# Reading the interface between a minibinder and an SmtB homolog

The starting design is a 77-residue minibinder that lays two helices against a homolog of the transcriptional repressor SmtB from Acholeplasmataceae. All structures and binding effects described here come from computation rather than experiment.

Target sequence: MACKENCNCTLFHKDVIDKVENKMKDDKTYIEISELLKVMSDLTRIKMLEAISEDELCVCDLGHVLGITKSAVSHQLKTLKKYNLVSSNRIGKMVYYKLKNKAIIDLIHASYKELRG

Starting binder: GPFVLSKAAANALFDLLQDRLYERAKADGGDSEDAIEEYIDLIEDLADIFYDYYRDDGSTAVISREEFAARIRRLLQ

Co-folded model of the target and the binder:
């Protein structure tokens, strides 16, 4: 916010700066948000999260849906699990994955809405 | 072509090794929470080894065939 000519910029800027600083979170919070967004920035991971948005899927089903190997699916799910976005379970020899929290899907859908205007 | 067969071969080998790890899990503790967690961890570790060697995007393998075999052998211990 540039100060207009002939105004007291010191007093005006201080009030604006103080208001902004009071709204800012700590650096740890922004680092955590940044890391989450980096995890989300992968095409395969975004499609995977959408695929399991309604119900859990096994590694085999996800491989079919995404057109990639089971090992590539499991590798990506391990990353998502590390960041607490998904949980896993075993039924027989099959490993199933589901979302821990649907909030991440809201982020994907908000992004879609922004792209469509 | 050889690229298509390579992906199918990678999946078949993964399935074979997954079956072996599952047989071990059944023998070691079956359906206990600890046994389930260990099995899932082993499958995810197996997937990392495969991901570094059988690249889905056609890129050059991150590890050699010898390193791949060594990591698989270590995992199956």
């Amino acid at each position: 916010m540039a100060c207009k000519e002939n105004c007291n910029c010191t007093l005006f800027h201080k009030d604006v700066i103080d208001k902004v600083e009071n709204k800012m979170k700590d650096d740890k919070t922004y680092i955590e948000i940044s890391e989450l967004l980096k995890v989300m920035s992968d095409l395969t991971r975004i499609k995977m999260l959408e695929a399991i948005s309604e119900d859990e899927l096994c590694v085999c089903d996800l491989g079919h849906v995404l057109g990639i190997t089971k090992s590539a699916v499991s590798h990506q799910l391990k990353t998502l699990k590390k960041y607490n976005l998904v949980s896993s379970n075993r039924i027989g020899k099959m490993v199933y994955y589901k979302l821990k929290n649907k909030a991440i899907i809201d982020l994907i859908h908000a992004s879609y809405k922004e792209l469509r205007g | 072509g050889p690229f298509v067969l390579s992906k199918a071969a990678a999946n078949a080998l993964f399935d074979l090794l997954q079956d072996r790890l599952y047989e071990r899990a059944k023998a070691d503790g079956g359906d206990s929470e600890d046994a389930i967690e260990e099995y899932i961890d082993l499958i995810e570790d197996l997937a990392d080894i495969f991901y570094d060697y059988y690249r889905d995007d056609g890129s050059t393998a991150v590890i050699s065939r010898e390193e791949f075999a060594a990591r698989i052998r270590r995992l199956l211990q």

The binder's first helix runs past target Thr69, Lys70 and Ser71 to a loop carrying Gly92 and Lys93. Its second helix crosses the target helix bearing Ser74, His75, Lys78 and Lys81, and the strands bearing Ser88, Arg90, Val95 and Tyr97. Every binder residue discussed is numbered 56 or lower, and every target residue 59 or higher. Each round mutates the parent sequence, meaning the best design so far.

## The target helix and Thr69

Round 1 puts threonine in place of Phe14, glutamine in place of Asp48 and valine in place of Tyr51. Phe14 rests on target Lys70 and Ser71, Asp48 hydrogen-bonds to His75 and pairs with Lys78, and Tyr51 covers Ala72 and His75. Predicted binding is reduced. No reliable pose emerges, so the loss of aromatic surface is only a possible cause.

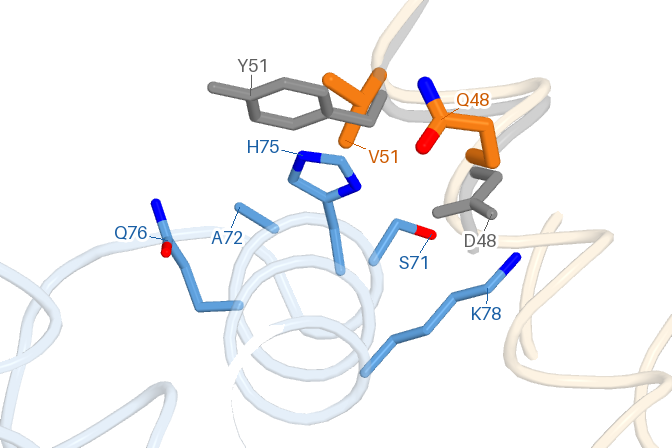
Valine for Tyr51 and glutamine for Asp48 near target Ala72, His75 and Lys78, with old side chains gray, new ones orange and target residues blue. Only one of the repeated predictions is pictured each time, with dashes for its possible hydrogen bonds; only those that persist from model to model count as bonds in the text.

Round 2 tries aspartate in place of Glu44 and tyrosine in place of Phe50. Glu44 touches target Lys78, forms a salt bridge with Lys81 and hydrogen-bonds to Tyr97, while Phe50 lies against Ser71. The result is a predicted loss. Both changes look conservative, but the binder's placement is too uncertain to show what goes wrong.

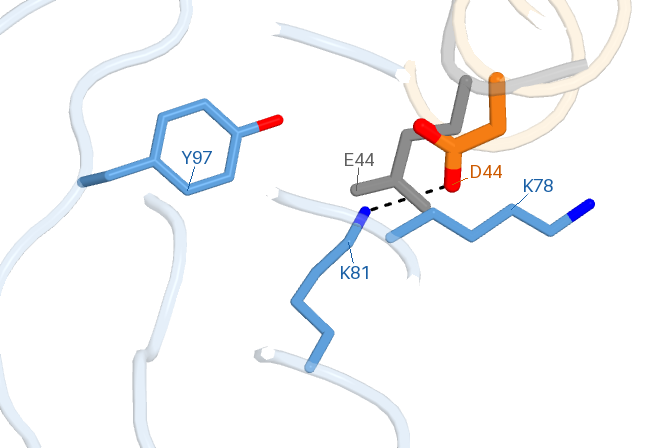
Aspartate for Glu44 beside target Lys78, Lys81 and Tyr97.

Round 3 brings aspartate in place of Asn11, which touches target Thr69 and hydrogen-bonds to the Lys70 backbone, and valine in place of Ile43, which has no lasting contact. This design is predicted to bind better and becomes the parent sequence. Asp11 keeps the old contacts and also packs against Lys70. A negative charge plausibly suits that lysine, although Val43 may contribute.

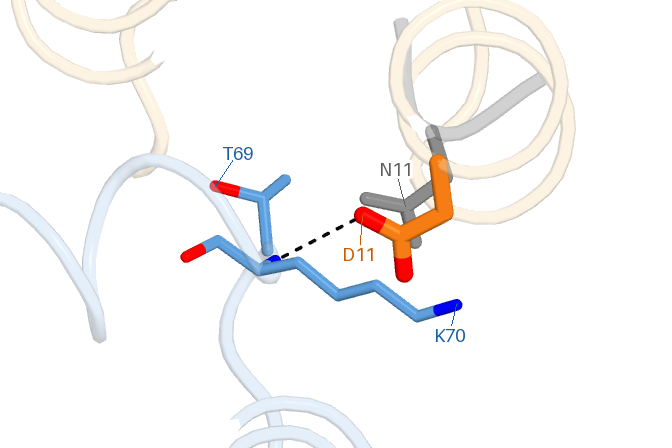
Aspartate for Asn11 beside target Thr69 and Lys70.

## The strands and the surface around Ser71

Round 4 sets glutamate in place of both Ile40 and Asp56. Ile40 lies across target Ser88, Asn89, Arg90 and Val95, and Asp56 hydrogen-bonds to Thr69 from a binder loop. The predicted effect is strongly negative. Glu56 preserves the Thr69 bonds, whereas Glu40 exchanges its packing for a salt bridge to Lys81 and a hydrogen bond to Ser88, and binder Glu44 loses Tyr97. The new polar links probably cannot replace nonpolar cover on the strands.

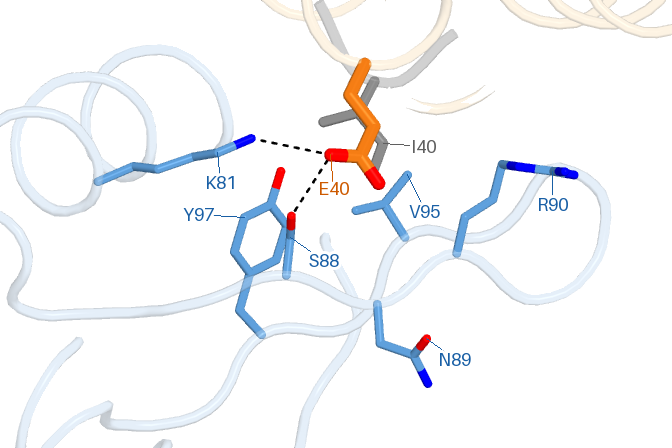
Glutamate for Ile40 among target Lys81, Ser88, Arg90 and Val95.

In round 5, leucine stands in place of Phe14, and alanine in place of Glu44 and Tyr51. Together the old residues span the target helix from Lys70 to Lys81. Predicted binding is greatly reduced. Leu14 retains only Ser71, Ala44 only Lys78, and Ala51 merely grazes Ser71. Shrinking all three likely leaves the helix poorly covered.

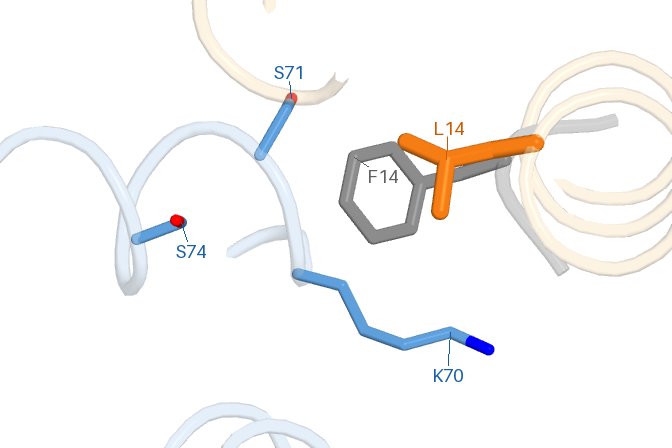
Leucine for Phe14 near target Lys70, Ser71 and Ser74.

Round 6 puts glutamate in place of Gly30, serine in place of Asp48 and leucine in place of Asp56. The Gly30 backbone bonds to target Arg90, Asp48 to His75 and Lys78, and Asp56 to Thr69. Predicted binding is essentially unchanged, and the parent sequence stays. Glu30 hardly reaches Arg90 and Leu56 leaves Thr69, but Ser48 hydrogen-bonds to His75 and Lys78, and binder Asp41 pairs with Lys81. Either the lost bonds matter little or the new ones offset them.

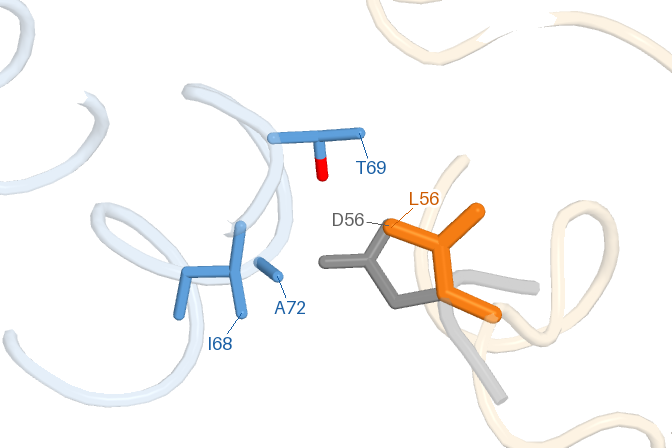
Leucine for Asp56 near target Ile68, Thr69 and Ala72.

Round 7 introduces threonine in place of Ile36, glycine in place of Ala47 and methionine in place of Phe50. Ile36 leans on target Arg90, Ala47 on Ser71 and Ser74, and Phe50 on Ser71. There is a predicted gain, and all three are carried forward. Thr36 still meets Arg90, Gly47 and Met50 make only light contact, and binder Tyr51 now reaches Ser71. Less bulk may let the helices settle together, though no mutation can be singled out.

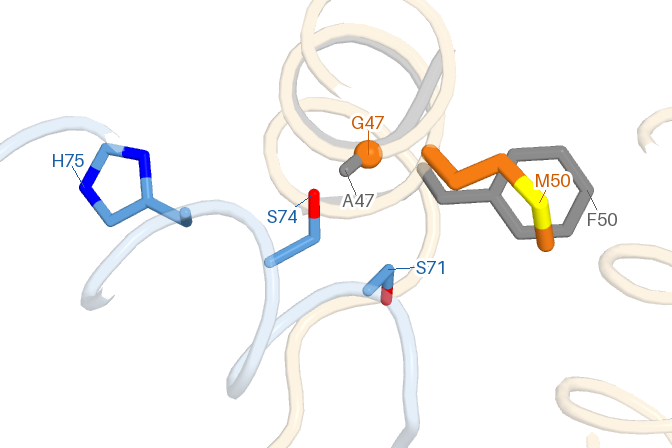
Glycine for Ala47 and methionine for Phe50 facing target Ser71, Ser74 and His75.

Round 8 tests aspartate in place of Glu44, the partner of target Lys81 and Tyr97, with asparagine in place of Gly47, which skims Ser71 and Ser74. The pair is predicted to weaken binding greatly. Without a dependable pose, crowding at position 47 and shorter reach at 44 remain conjectures.

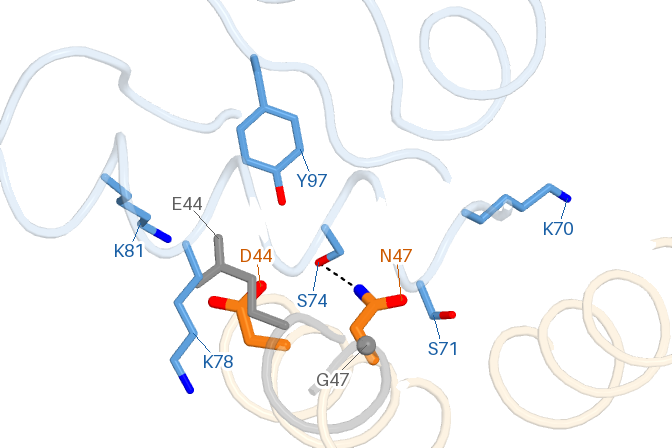
Aspartate for Glu44 and asparagine for Gly47 near target Ser71, Ser74, Lys81 and Tyr97.

## The Lys93 loop and the helix face

Round 9 uses tyrosine in place of Asp19, threonine in place of Tyr22 and asparagine in place of Asp56. Asp19 pairs with target Lys93, Tyr22 covers Gly92 and Lys93, and Asp56 bonds to Thr69. The design is predicted to bind worse. Tyr19 finds no stable partner, Thr22 only brushes Lys93, and Asn56 touches Thr69 without hydrogen bonding. Binder Gly30 and Asp31 also release Arg90, suggesting that this end of the interface loosens.

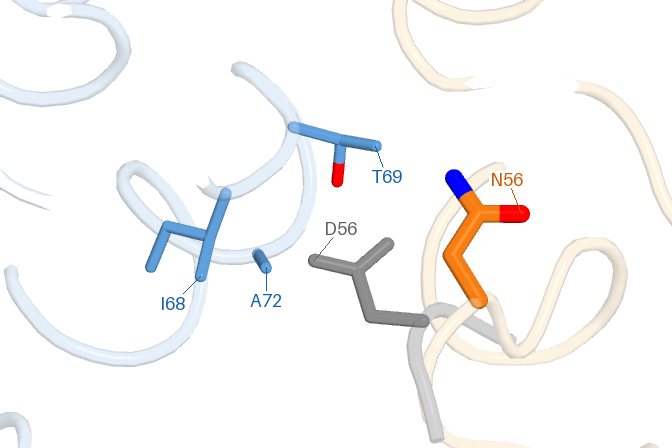
Asparagine for Asp56 near target Ile68, Thr69 and Ala72.

Round 10 puts glutamine in place of both Gly47, close to target Ser71 and Ser74, and Asp48, bonded to His75 and Lys78. A large predicted loss follows. Gln48 keeps His75 but loses the salt bridge, and Gln47 makes only glancing contacts with Val59, Ser74 and Tyr97. The binder shifts, bringing its Lys7 near the like-charged target Lys70 and breaking Asp11's bond to that residue's backbone. Position 47 seems to lack room for a long side chain.

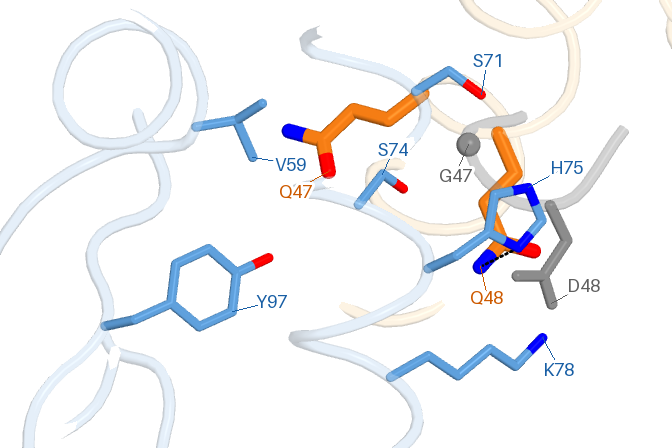
Glutamines for Gly47 and Asp48 near target Ser74, His75, Lys78 and Tyr97.

Round 11 has leucine in place of Phe14, which lies on target Lys70 and Ser71, and alanine in place of Tyr51, which spans Ser71, Ala72 and His75. Predicted binding is sharply reduced, this time with Glu44 intact. Leu14 keeps its partners, while Ala51 retains only Ser71. Uncovering Ala72 and His75 is a likely cost, but losing the ring at position 14 could matter too.

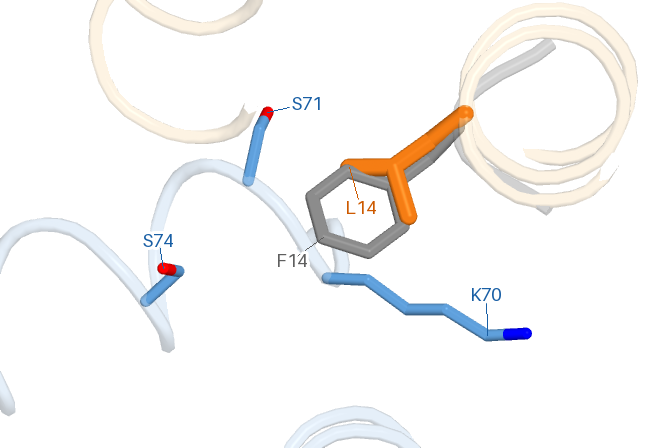
Leucine for Phe14 beside target Lys70, Ser71 and Ser74.

Round 12 combines asparagine in place of Tyr22, which covers target Gly92 and Lys93, with tyrosine in place of Met50, which just reaches Ser71. This variant is predicted to bind much worse. It cannot be placed with confidence, so contacts offer no explanation, though removing the ring at 22 and adding tyrosine at 50 each echo an earlier loss.

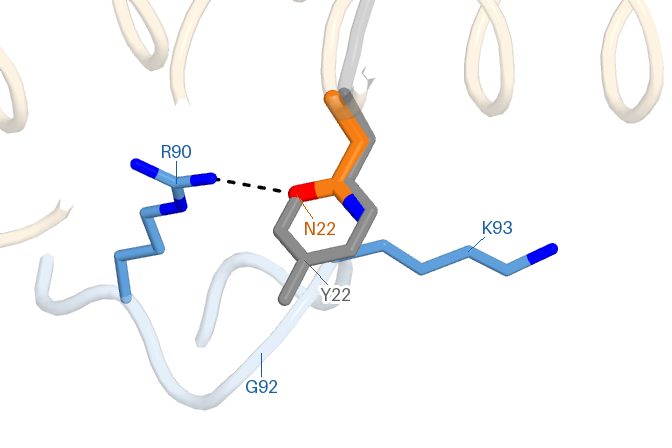
Asparagine for Tyr22 near target Arg90, Gly92 and Lys93.

## Around Lys70, Lys78 and Lys81

Round 13 tries alanine in place of Lys7, which lies along target Gly67, Ile68 and Thr69, and tyrosine in place of Asp15, which pairs with Lys70. The predicted effect is negative. Ala7 scarcely touches Thr69, and Tyr15 turns to pack and hydrogen-bond with Lys93. Binder Asp11 takes up a salt bridge to Lys70, which apparently does not make up for the lost contacts.

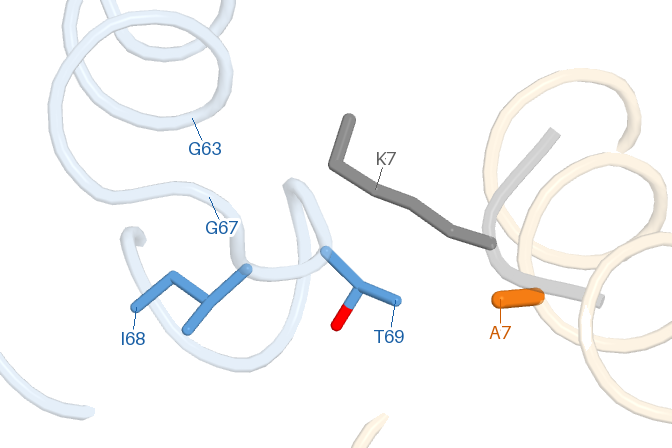
Alanine for Lys7 near target Gly67, Ile68 and Thr69.

Round 14 sets leucine in place of Glu44 and serine in place of Asp48. Glu44 bonds to target Lys81 and Tyr97, and Asp48 to His75 and Lys78. Predicted binding is improved, and both mutations join the parent sequence. Leu44 nestles among Ser74, Leu77, Lys78 and Lys81, Ser48 keeps the His75 bond, and binder Glu37 and Asp41 pair with Lys81. Lysine has a long nonpolar stem beneath its charge, so leucine may cover the stems while nearby acids satisfy the tips. Serine's share of the gain is unknown.

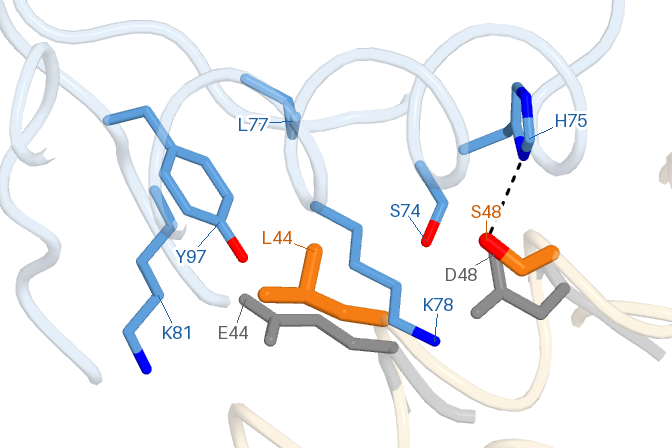
Leucine for Glu44 and serine for Asp48 against target Ser74, His75, Leu77, Lys78 and Lys81.

## The binder's N terminus and the Arg90 strand

Round 15 puts asparagine in place of Gly1 and arginine in place of Val4, neither of which holds a contact with the target. Predicted binding is about the same, and neither is kept. The new residues also find no partner, which probably explains the indifference.

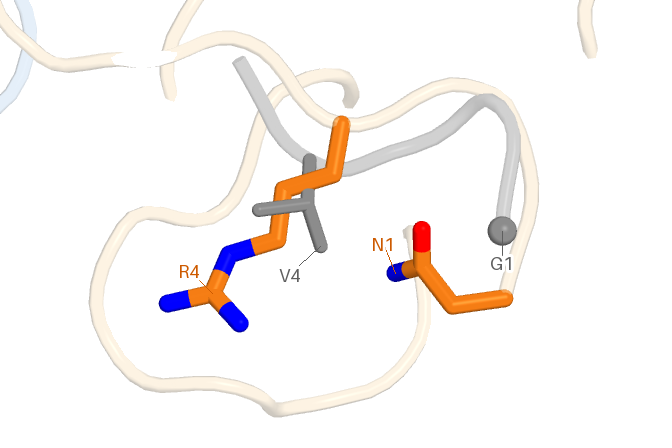
Asparagine for Gly1 and arginine for Val4, with the old binder overlaid on the new pose and no target residue close enough to draw.

Round 16 brings tyrosine in place of Thr36, leucine in place of Tyr39 and histidine in place of Val43. Thr36 hydrogen-bonds to target Arg90, and the Val43 backbone to Ser74. Tyr39 lies against Arg90, Lys93 and Val95 and bonds to the Lys93 backbone. The predicted loss is large. Tyr36 touches Arg90 without bonding, His43 keeps Ser74 and adds Val59, and Leu39 only grazes Arg90. The disappearance of Tyr39's network is the most visible suspect, though it is not tested alone.

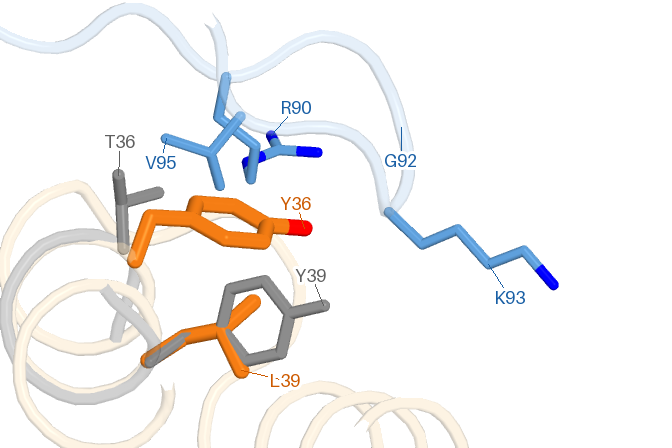
Leucine for Tyr39 and tyrosine for Thr36 near target Arg90, Lys93 and Val95.

## The Thr69 loop and its neighbors

Round 17 pairs alanine in place of Lys7, which rests on target Ile68 and Thr69, with glutamate in place of Leu42, which has no regular partner. The predicted effect is neutral, so the parent sequence stands. Ala7 makes slight contact with Thr69, binder Asp11 packs there, and Glu42 stays unengaged. This suggests that the loss in round 13 owes more to replacing Asp15.

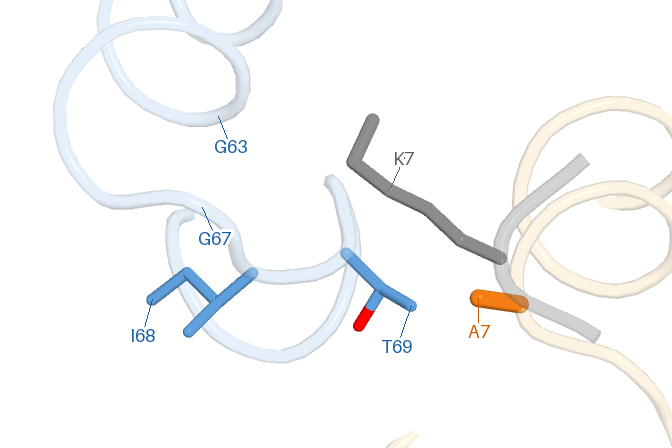
Alanine for Lys7 beside target Gly67, Ile68 and Thr69.

Round 18 uses alanine in place of Lys7, glutamine in place of Tyr51 and glutamate in place of Asp56. Lys7 and Asp56 both meet target Thr69, and Tyr51 covers Ala72 and His75. Predicted binding is roughly unchanged, and the mutations are not retained. Ala7 again skims Thr69, Glu56 preserves the bonds there, and Gln51 covers Ala72 and His75 while hydrogen-bonding to Ser71. Given the earlier losses involving valine and alanine, position 51 may need reach more than a ring.

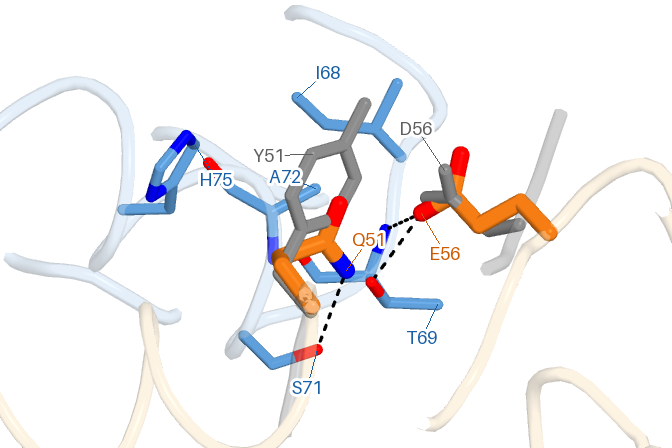
Glutamine for Tyr51 and glutamate for Asp56 near target Thr69, Ser71, Ala72 and His75.

## The whole interface

The best design comes from round 14 and is predicted to bind far better than the start, with a confidently modelled interface. Its new residues are Asp11, Thr36, Val43, Leu44, Gly47, Ser48 and Met50.

Final binder: GPFVLSKAAADALFDLLQDRLYERAKADGGDSEDATEEYIDLVLDLGSIMYDYYRDDGSTAVISREEFAARIRRLLQ

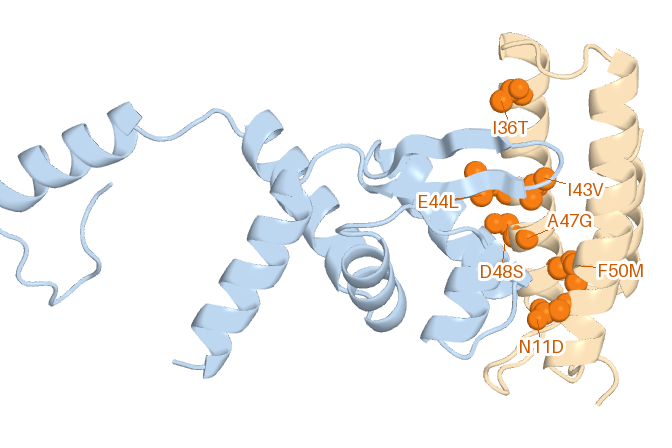
The final complex, with the target pale blue, the binder pale orange and side chains that differ from the start as orange spheres.

The predictions favor close packing bordered by acids that meet the target's lysines and arginine. Over the strands and the Lys93 loop, they favor tyrosines at binder positions 22 and 39 and nonpolar isoleucine at 40. Against the target helix, they favor phenylalanine at 14, leucine at 44, minimal bulk at 47, a short hydrogen-bonding residue at 48, methionine at 50, and a side chain at 51 long enough to cover Ala72 and His75. Around these, binder Asp11 and Asp15 face target Lys70, Asp19 faces Lys93, Asp31 faces Arg90, Asp45 faces Lys78, and Glu37 and Asp41 face Lys81. Binder positions 1, 4, 7, 42 and 56 appear more forgiving.

The predictions argue against a charge at 40, larger side chains at 47, aspartate at 44, glutamine at 48, tyrosine at 50, and trimming the aromatic residues at 14, 22, 39 or 51 to short side chains. Because every round changes several residues together, these preferences are inferred from combinations.